The target is large ribosomal subunit protein uL22 from Spirochaetota: MEAKKGYKAFAKNLPMSPFKIRPIADNIRRKPYSEAIAILENLPNKGAKFLKKVIQSAAANALNQNNMLDEDSLYIKELMVDGGPIQKRMWPRSRGRADRLLKRSSHISVVVEEIGAGE

The starting design is a 72-residue minibinder: SREIEMRIAMYKEMGAMGDLKLMMMARNMLIELYVGVDDEDLSEAEKRRYKRAIAALYYEIKRDYKELKAQQ

Predicted structure:
């Protein structure tokens, strides 16, 4: 019998630099689901909101597959923040000139797993 | 390994105290211990053995938590 790999969620092309999300992700990786959500709820920034939403989506996928599952038994098995496409925008600065502005994006991948899965 | 066994014993005592808050703390500490077994300098067989013991204790305390909460 194959071990259960966990429950996944993914968010693409989030309008935020991975450099702003990664420090938050590092603080919640490998923690219990409920603790991770509590940490993120106490952070006012947009990166925490994106992480919370993706992690909650993974837990929702878990409940859809097993409606008797207890979210408090889930932990953040994997959490990856990758750089997405960089959008170059032209911004007029002075007459006849334009500056290039970089708009970074991020991808977030989450795997949550029940404690004891596959053991 | 001696540290893991000491923590298992400590969290078992926490979970047996008849207090919902201590039971939930023990459950969360057991999850962190479970995940941390992979970081230990242990054989794969030893890691599996500890993970199974930790998970078993986690679910024992979870059952006790639900039973006690239903009495409240």
């Amino acid at each position: 019998m194959e071990a259960k790999k966990g429950y996944k969620a993914f968010a693409k092309n989030l309008p935020m630099s991975p450099f702003k999300i990664r420090p938050i992700a590092d603080n919640i990786r490998r923690k219990p689901y409920s603790e991770a959500i509590a940490i993120l709820e106490n952070l006012p920034n947009k990166g925490a909101k994106f992480l919370k939403k993706v992690i909650q989506s993974a837990a929702a996928n878990a409940l859809n597959q097993n409606n008797m599952l207890d979210e408090d038994s889930l932990y953040i098995k994997e959490l990856m923040v990758d750089g997405g496409p960089i959008q170059k925008r032209m911004w007029p600065r002075s007459r006849g000139r334009a500056d290039r502005l970089l708009k970074r994006s991020s991808h977030i991948s989450v795997v949550v797993e029940e404690i004891g899965a596959g053991e | 390994s001696r540290e893991i066994e000491m923590r298992i014993a400590m969290y078992k005592e926490m979970g047996a105290m008849g207090d919902l808050k201590l039971m939930m703390m023990a459950r969360n500490m057991l999850i962190e211990l479970y995940v941390g077994v992979d970081d230990e300098d242990l054989s794969e067989a030893e890691k599996r053995r500890y993970k199974r013991a930790i998970a078993a204790l986690y679910y024992e305390i979870k059952r006790d938590y639900k039973e006690l909460k239903a009495q409240q």

All structures and binding effects described here are model predictions, not experimental findings.

The binder meets the target with its second and third helices. Its Ile31, Tyr34, Val35, Tyr58 and Tyr59 cover a patch built around target Pro32, Tyr75 and Ile115. Charged pairs flank this patch: binder Arg27 and Lys62 form salt bridges with target Asp70, and binder Asp39 forms one with target Arg30. Below, residues belong to the binder unless marked as the target's.

What does K21L+M24R do? Both positions lie in helix 2, where Lys21 makes no lasting contact and Met24 only grazes target Asp72. The variant is predicted to bind more tightly and becomes the current lead. Leu21 stays off the target, while Arg24 forms a salt bridge with target Asp72. That charge pair plausibly helps, though neither substitution is tested alone.

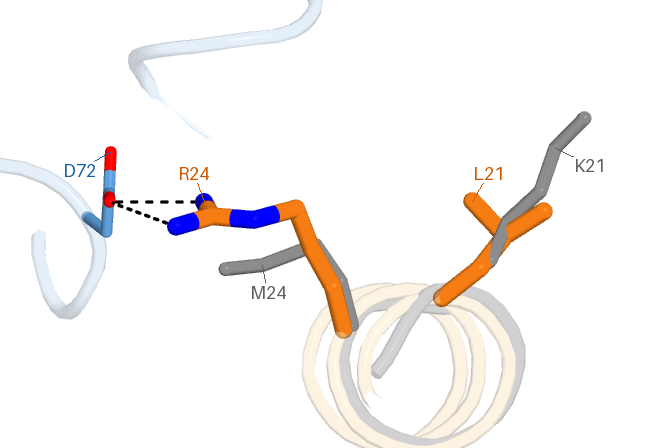
M24R+K21L with target Asp72, showing old side chains in gray, new ones in orange and target residues in blue. Each close-up shows one of several predicted models, with close polar atoms joined by dashes; the text follows the consensus of the predictions, so the two can differ.

How does R24A+V35I compare with this lead? Arg24 pairs with target Asp72, while Val35 rests against target Arg30 and Tyr75, with a backbone hydrogen bond to the arginine. Predicted affinity is much lower. Ile35 keeps those contacts and adds target Lys31, but Ala24 loses its partner, as does Arg27. Losing these salt bridges is a likely cause.

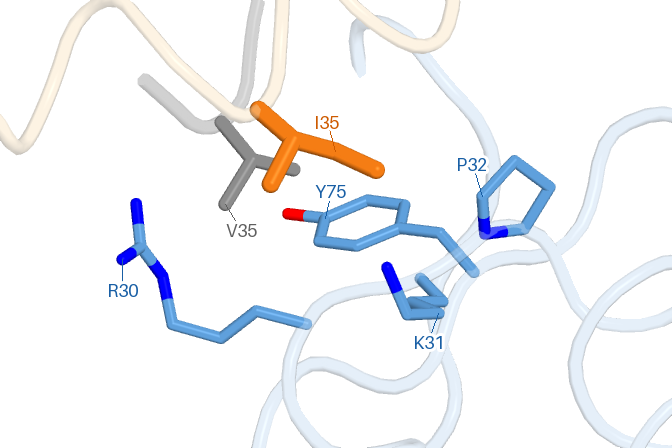
V35I beside target Arg30, Lys31, Pro32 and Tyr75.

What happens with N28H+I31Y+Y58V? Asn28 touches target Pro32, and Ile31 sits among target Pro32, Tyr75 and Ile115. From helix 3, Tyr58 lies against target Ser73 and Ile115, hydrogen-bonding to that serine and the target Asp72 backbone. By the model, the variant is far less likely to bind. It cannot be placed reliably, so crowding at 31 and a gap at 58 are only guesses.

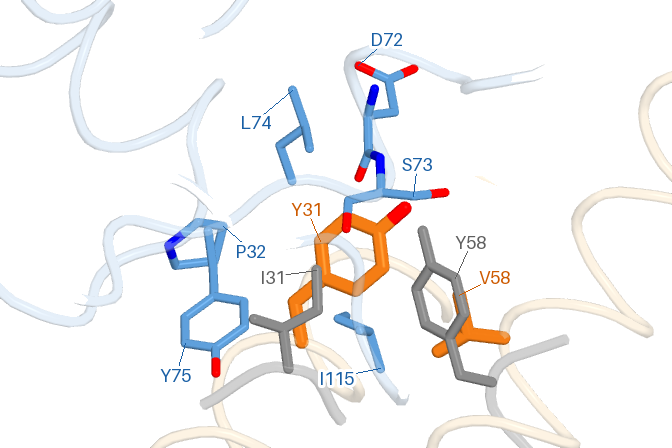
I31Y+Y58V near target Pro32, Ser73, Tyr75 and Ile115.

And R24K+I31H+I54M? Arg24 bridges to target Asp72, Ile31 occupies the central patch, and Ile54 in helix 3 brushes target Ile115. The modelled interaction gets much weaker. No dependable bound arrangement emerges, perhaps because polar histidine is a poor match for a hydrophobic surface.

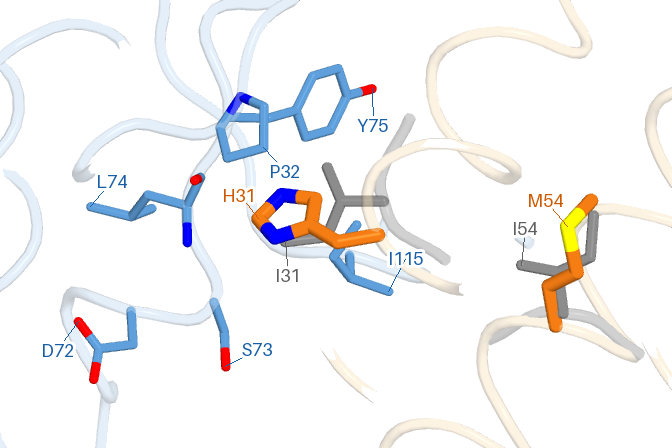
I31H+I54M near target Pro32, Tyr75 and Ile115.

What comes of R27K+Y34F? Arg27 pairs with target Asp70. In the current lead, Tyr34 lies on target Tyr75, Ile115 and Gly116 and hydrogen-bonds to the glycine's backbone. These substitutions are expected to reduce affinity. Phe34 retains the packing and also reaches target Glu119, but lacks the hydroxyl for the hydrogen bond, and Lys27 drops the salt bridge. Either loss could matter.

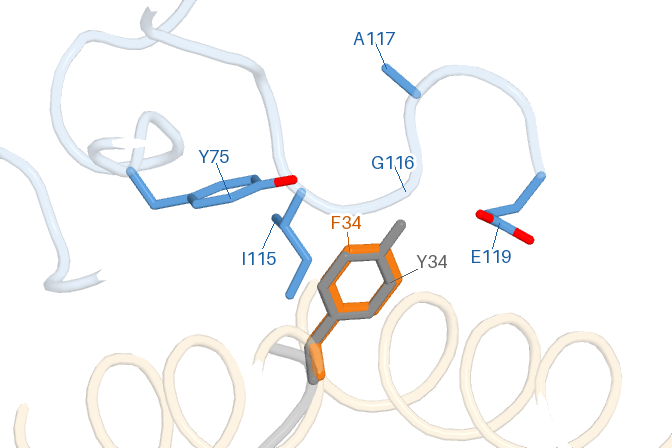
Y34F with target Tyr75, Ile115, Gly116 and Glu119.

How does L30D+E32R+Y34F fare? Leu30 skims target Ile115, Glu32 rests on target Pro32 near the like-charged target Glu35, and Tyr34 bonds to target Gly116. Binding is predicted to be far weaker. The model finds no trustworthy placement. A charge at 30 beside the hydrophobic patch and the missing hydroxyl may outweigh any relief of repulsion at 32.

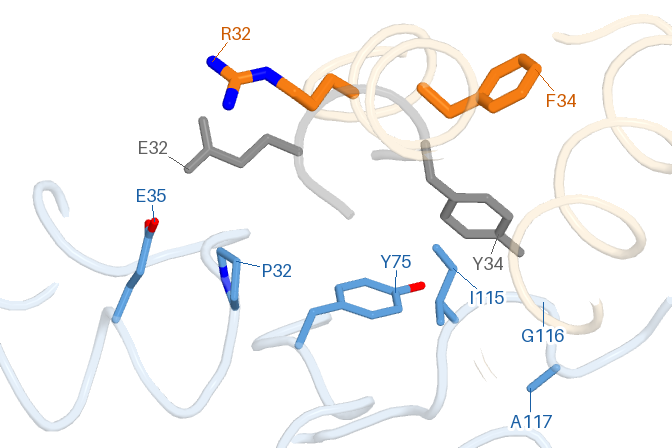
Y34F+E32R laid onto the earlier design's pose, with target Pro32, Glu35, Tyr75 and Ile115.

What about I31Q+Y58E? Ile31 and Tyr58 meet target Ile115 from different helices, and Tyr58 also bonds to target Asp72 and Ser73. Predicted affinity falls sharply. The bound geometry is uncertain, but both substitutions remove hydrophobic surface, and glutamate could be repelled by target Asp72.

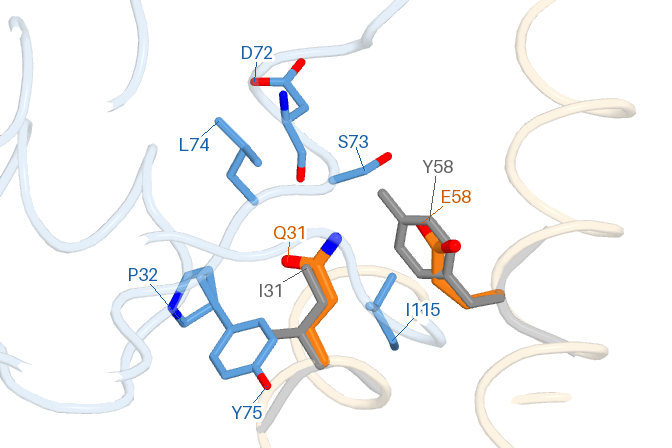
I31Q+Y58E overlaid on the earlier design's pose, with target Pro32, Asp72, Tyr75 and Ile115.

What is the effect of R27K+N28Y? Arg27 bridges to target Asp70, and Asn28 leans on target Pro32. The modelled interaction gets weaker. Tyr28 keeps the proline contact and adds packing and a hydrogen bond with target Glu35, but Lys27 again has no steady partner. Both R27K variants lose ground, which casts suspicion on the shorter lysine without isolating it.

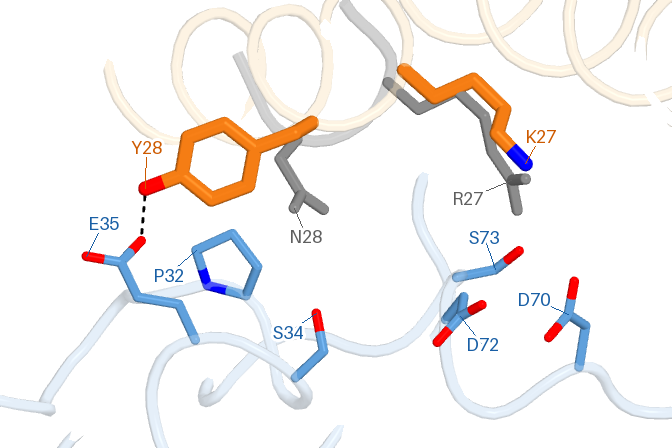
N28Y+R27K with target Pro32, Glu35, Asp70 and Asp72.

Where does E32D+Y34V+Y58L land? Glu32 contacts target Pro32, while both tyrosines pack against target Ile115 and hydrogen-bond to target backbone. The model rates this variant much less likely to bind. It yields no reliable complex; the smaller side chains may leave too much of the patch uncovered.

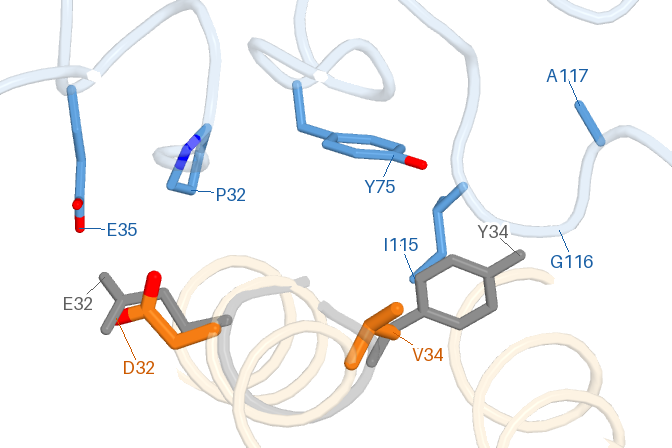
Y34V+E32D set onto the earlier design's pose, with target Pro32, Glu35, Tyr75 and Ile115.

What follows from R24I+I31V+Y58W? Arg24 pairs with target Asp72, Ile31 spans the central patch, and Tyr58 bonds to target Asp72 and Ser73. A large reduction in affinity is expected. Ile24 makes no stable contact, Val31 no longer reaches target Ile115, and Trp58 packs without the hydrogen bonds. Hydrophobic character alone seems insufficient, though the blame cannot be divided.

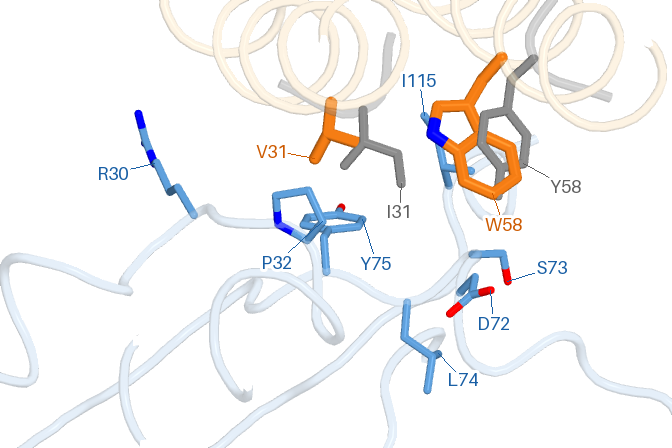
I31V+Y58W among target Pro32, Asp72, Ser73, Tyr75 and Ile115.

How does the model treat D39E+A55G? Asp39 pairs with target Arg30, and Ala55 lightly touches target Ile115 and Gly116. It predicts much weaker binding. Glu39 keeps the salt bridge, but Val35 loses its backbone hydrogen bond, while Arg52 and Tyr59 gain contacts along target Gly116 to Gly118. The longer acid may shift the binder, and glycine may loosen helix 3.

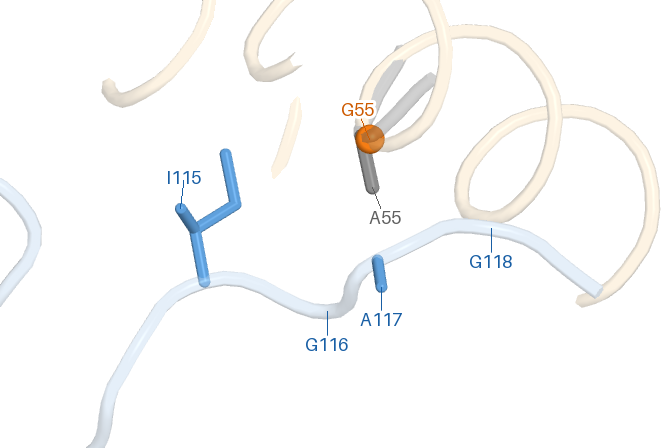
A55G beside target Ile115, Gly116, Ala117 and Gly118.

What does D39Q+R48K+I54W bring? Asp39 bridges to target Arg30, while Arg48 and Ile54 just reach target Glu119 and Ile115, respectively. Predicted affinity is far lower. Lys48 remains marginal, and neither Gln39 nor Trp54 holds a contact. Arg27 also loses its salt bridge and Glu32 its packing. Removing the charge at 39 may release that edge of the interface.

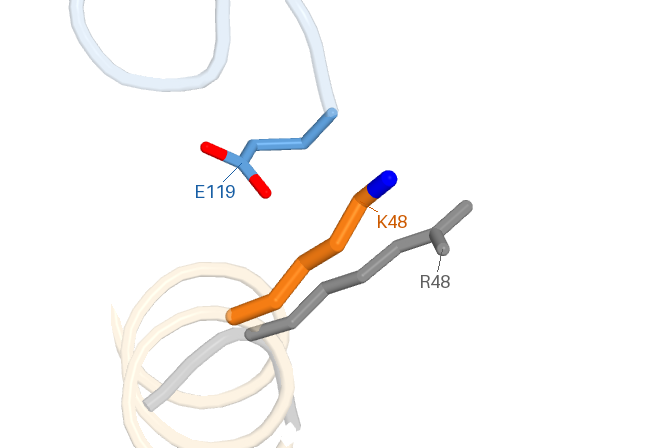
R48K with target Glu119.

What happens with M17K+Y58F+K69E? Met17 in helix 1 and Lys69 in helix 3 have no regular target partner, while Tyr58 packs on target Ser73 and Ile115 and makes its hydrogen bonds. The modelled interaction gets stronger, and the variant becomes the current lead, retaining K21L+M24R. Phe58 keeps the packing without the hydrogen bonds, Lys17 and Glu69 stay off the target, and Arg27 loses its salt bridge. The hydroxyl at 58 appears dispensable, but these contacts do not explain the gain.

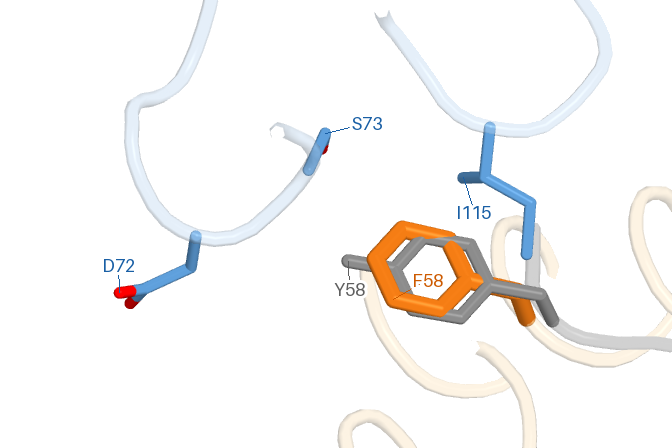
Y58F against target Asp72, Ser73 and Ile115.

How does E32Q+Y34T compare with the new lead? Glu32 rests on target Pro32. Tyr34 covers target Tyr75 and Ile115, and here hydrogen-bonds to both target Gly116 and Glu119. The variant is predicted to bind much more weakly. Both new residues make only glancing contact, although Tyr59 gains target Ser73 and Glu114. Threonine is probably too small to replace the ring.

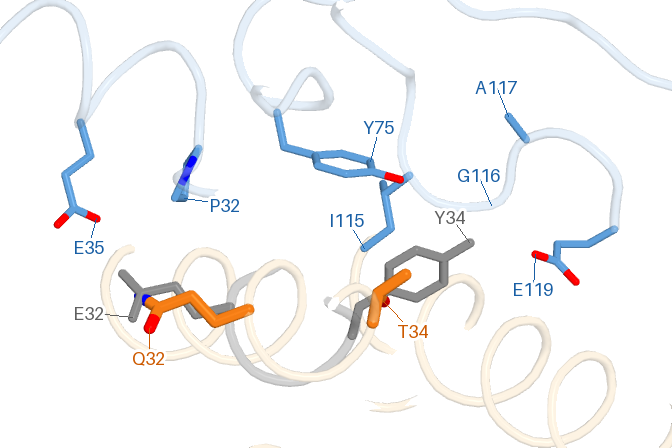
Y34T+E32Q with target Pro32, Glu35, Tyr75, Ile115 and Glu119.

What about R7K+R27M+G36E? Arg7 in helix 1 has no steady contact, Arg27 now only grazes target Asp70 and Asp72, and Gly36 skims target Arg30. Predicted affinity is about the same, so the lead stays. The new side chains remain marginal or out of contact, which may explain the tolerance. Elsewhere, Tyr59 gains target Ser73 and Lys66 pairs with target Asp70.

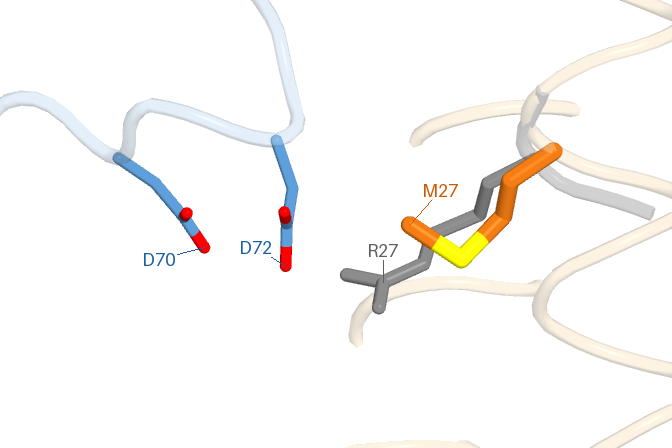
R27M near target Asp70 and Asp72.

And R27M+G36E, with Arg7 left in place? The same light contacts of Arg27 and Gly36 are at stake. The modelled interaction is essentially unchanged, and the substitutions are not kept. Met27 and Glu36 hardly engage the target. Salt bridges appear from Arg24 to target Asp72 and from Lys66 to target Asp70, suggesting that extra charge pairs here need not add predicted affinity.

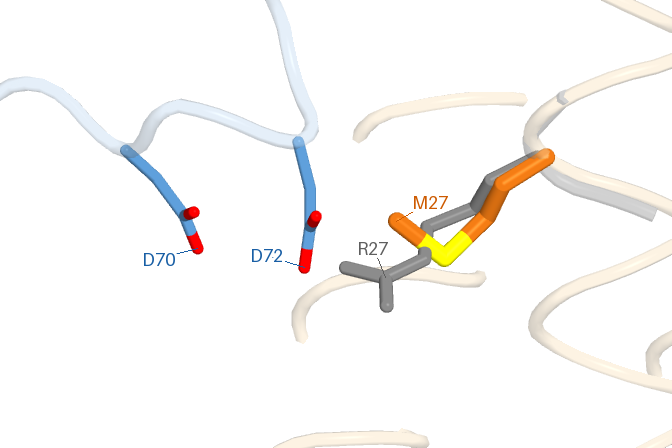
R27M beside target Asp70 and Asp72.

What comes of E32K+R52E+F58V? Glu32 sits on target Pro32 near target Glu35, Arg52 touches target Glu119, and Phe58 covers target Ser73 and Ile115. By the model, binding is far less likely. Lys32 gains a salt bridge to target Glu35 and Tyr59 a hydrogen bond to target Glu114, but Glu52 puts acid against acid. Val58, Asn28 and Ile31 lose target Ser73, Pro32 and Tyr75, respectively. Poorer packing and repulsion probably outweigh the new bonds.

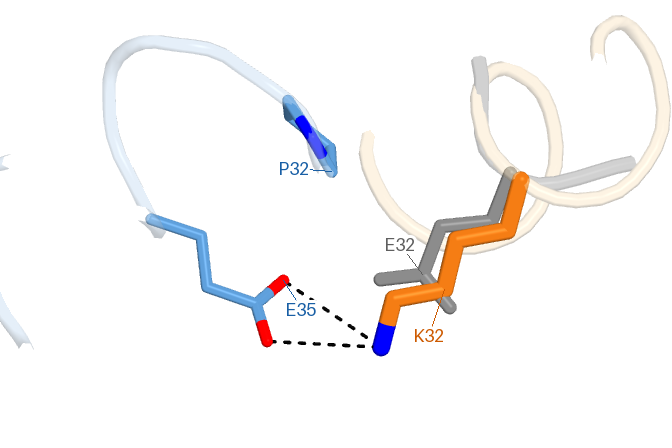
E32K with target Pro32 and Glu35.

How does R27H+N28V+F58M fare? Arg27 brushes target Asp70 and Asp72, Asn28 rests on target Pro32, and Phe58 lies on target Ser73 and Ile115. The substitutions are expected to reduce affinity greatly. His27 and Val28 touch only lightly, and Met58 retains just target Ile115. Tyr59 picks up target Ser73 and Lys66 pairs with target Asp70, apparently too little to offset the lost packing.

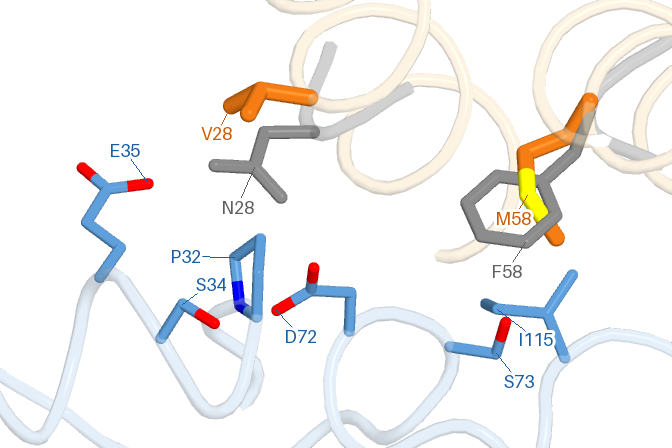
F58M+N28V with target Pro32, Glu35, Ser73 and Ile115.

The best design overall carries M17K+K21L+M24R+Y58F+K69E, has a confidently modelled interface, and is predicted to bind far more tightly than the start: SREIEMRIAMYKEMGAKGDLLLMRMARNMLIELYVGVDDEDLSEAEKRRYKRAIAALFYEIKRDYKELEAQQ

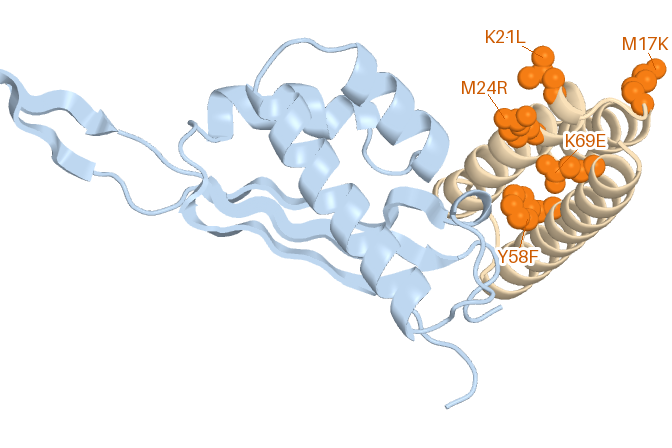
The whole final complex, with the target pale blue, the binder pale orange and side chains that differ from the start as orange spheres.

What does this target want from a binder? The predictions favor close hydrophobic cover of target Pro32, Tyr75 and Ile115: isoleucine at 31, a hydrogen-bonding tyrosine at 34, and phenylalanine or tyrosine at 58, supported by Asn28, Val35 and Tyr59. Around this core, the best design matches charges, with Asp39 facing target Arg30, Lys51 facing target Glu119 and Lys62 facing target Asp70. Arginine at 24 accompanies a predicted gain, although its salt bridge is not a steady part of the final interface.

Because substitutions are always tested in groups, these preferences are inferences. The predictions disfavor variants that shrink the rings at 34 or 58, put polar or differently sized residues at 31, or alter Asp39, and a new salt bridge at the rim does not appear to make up for lost packing at the center.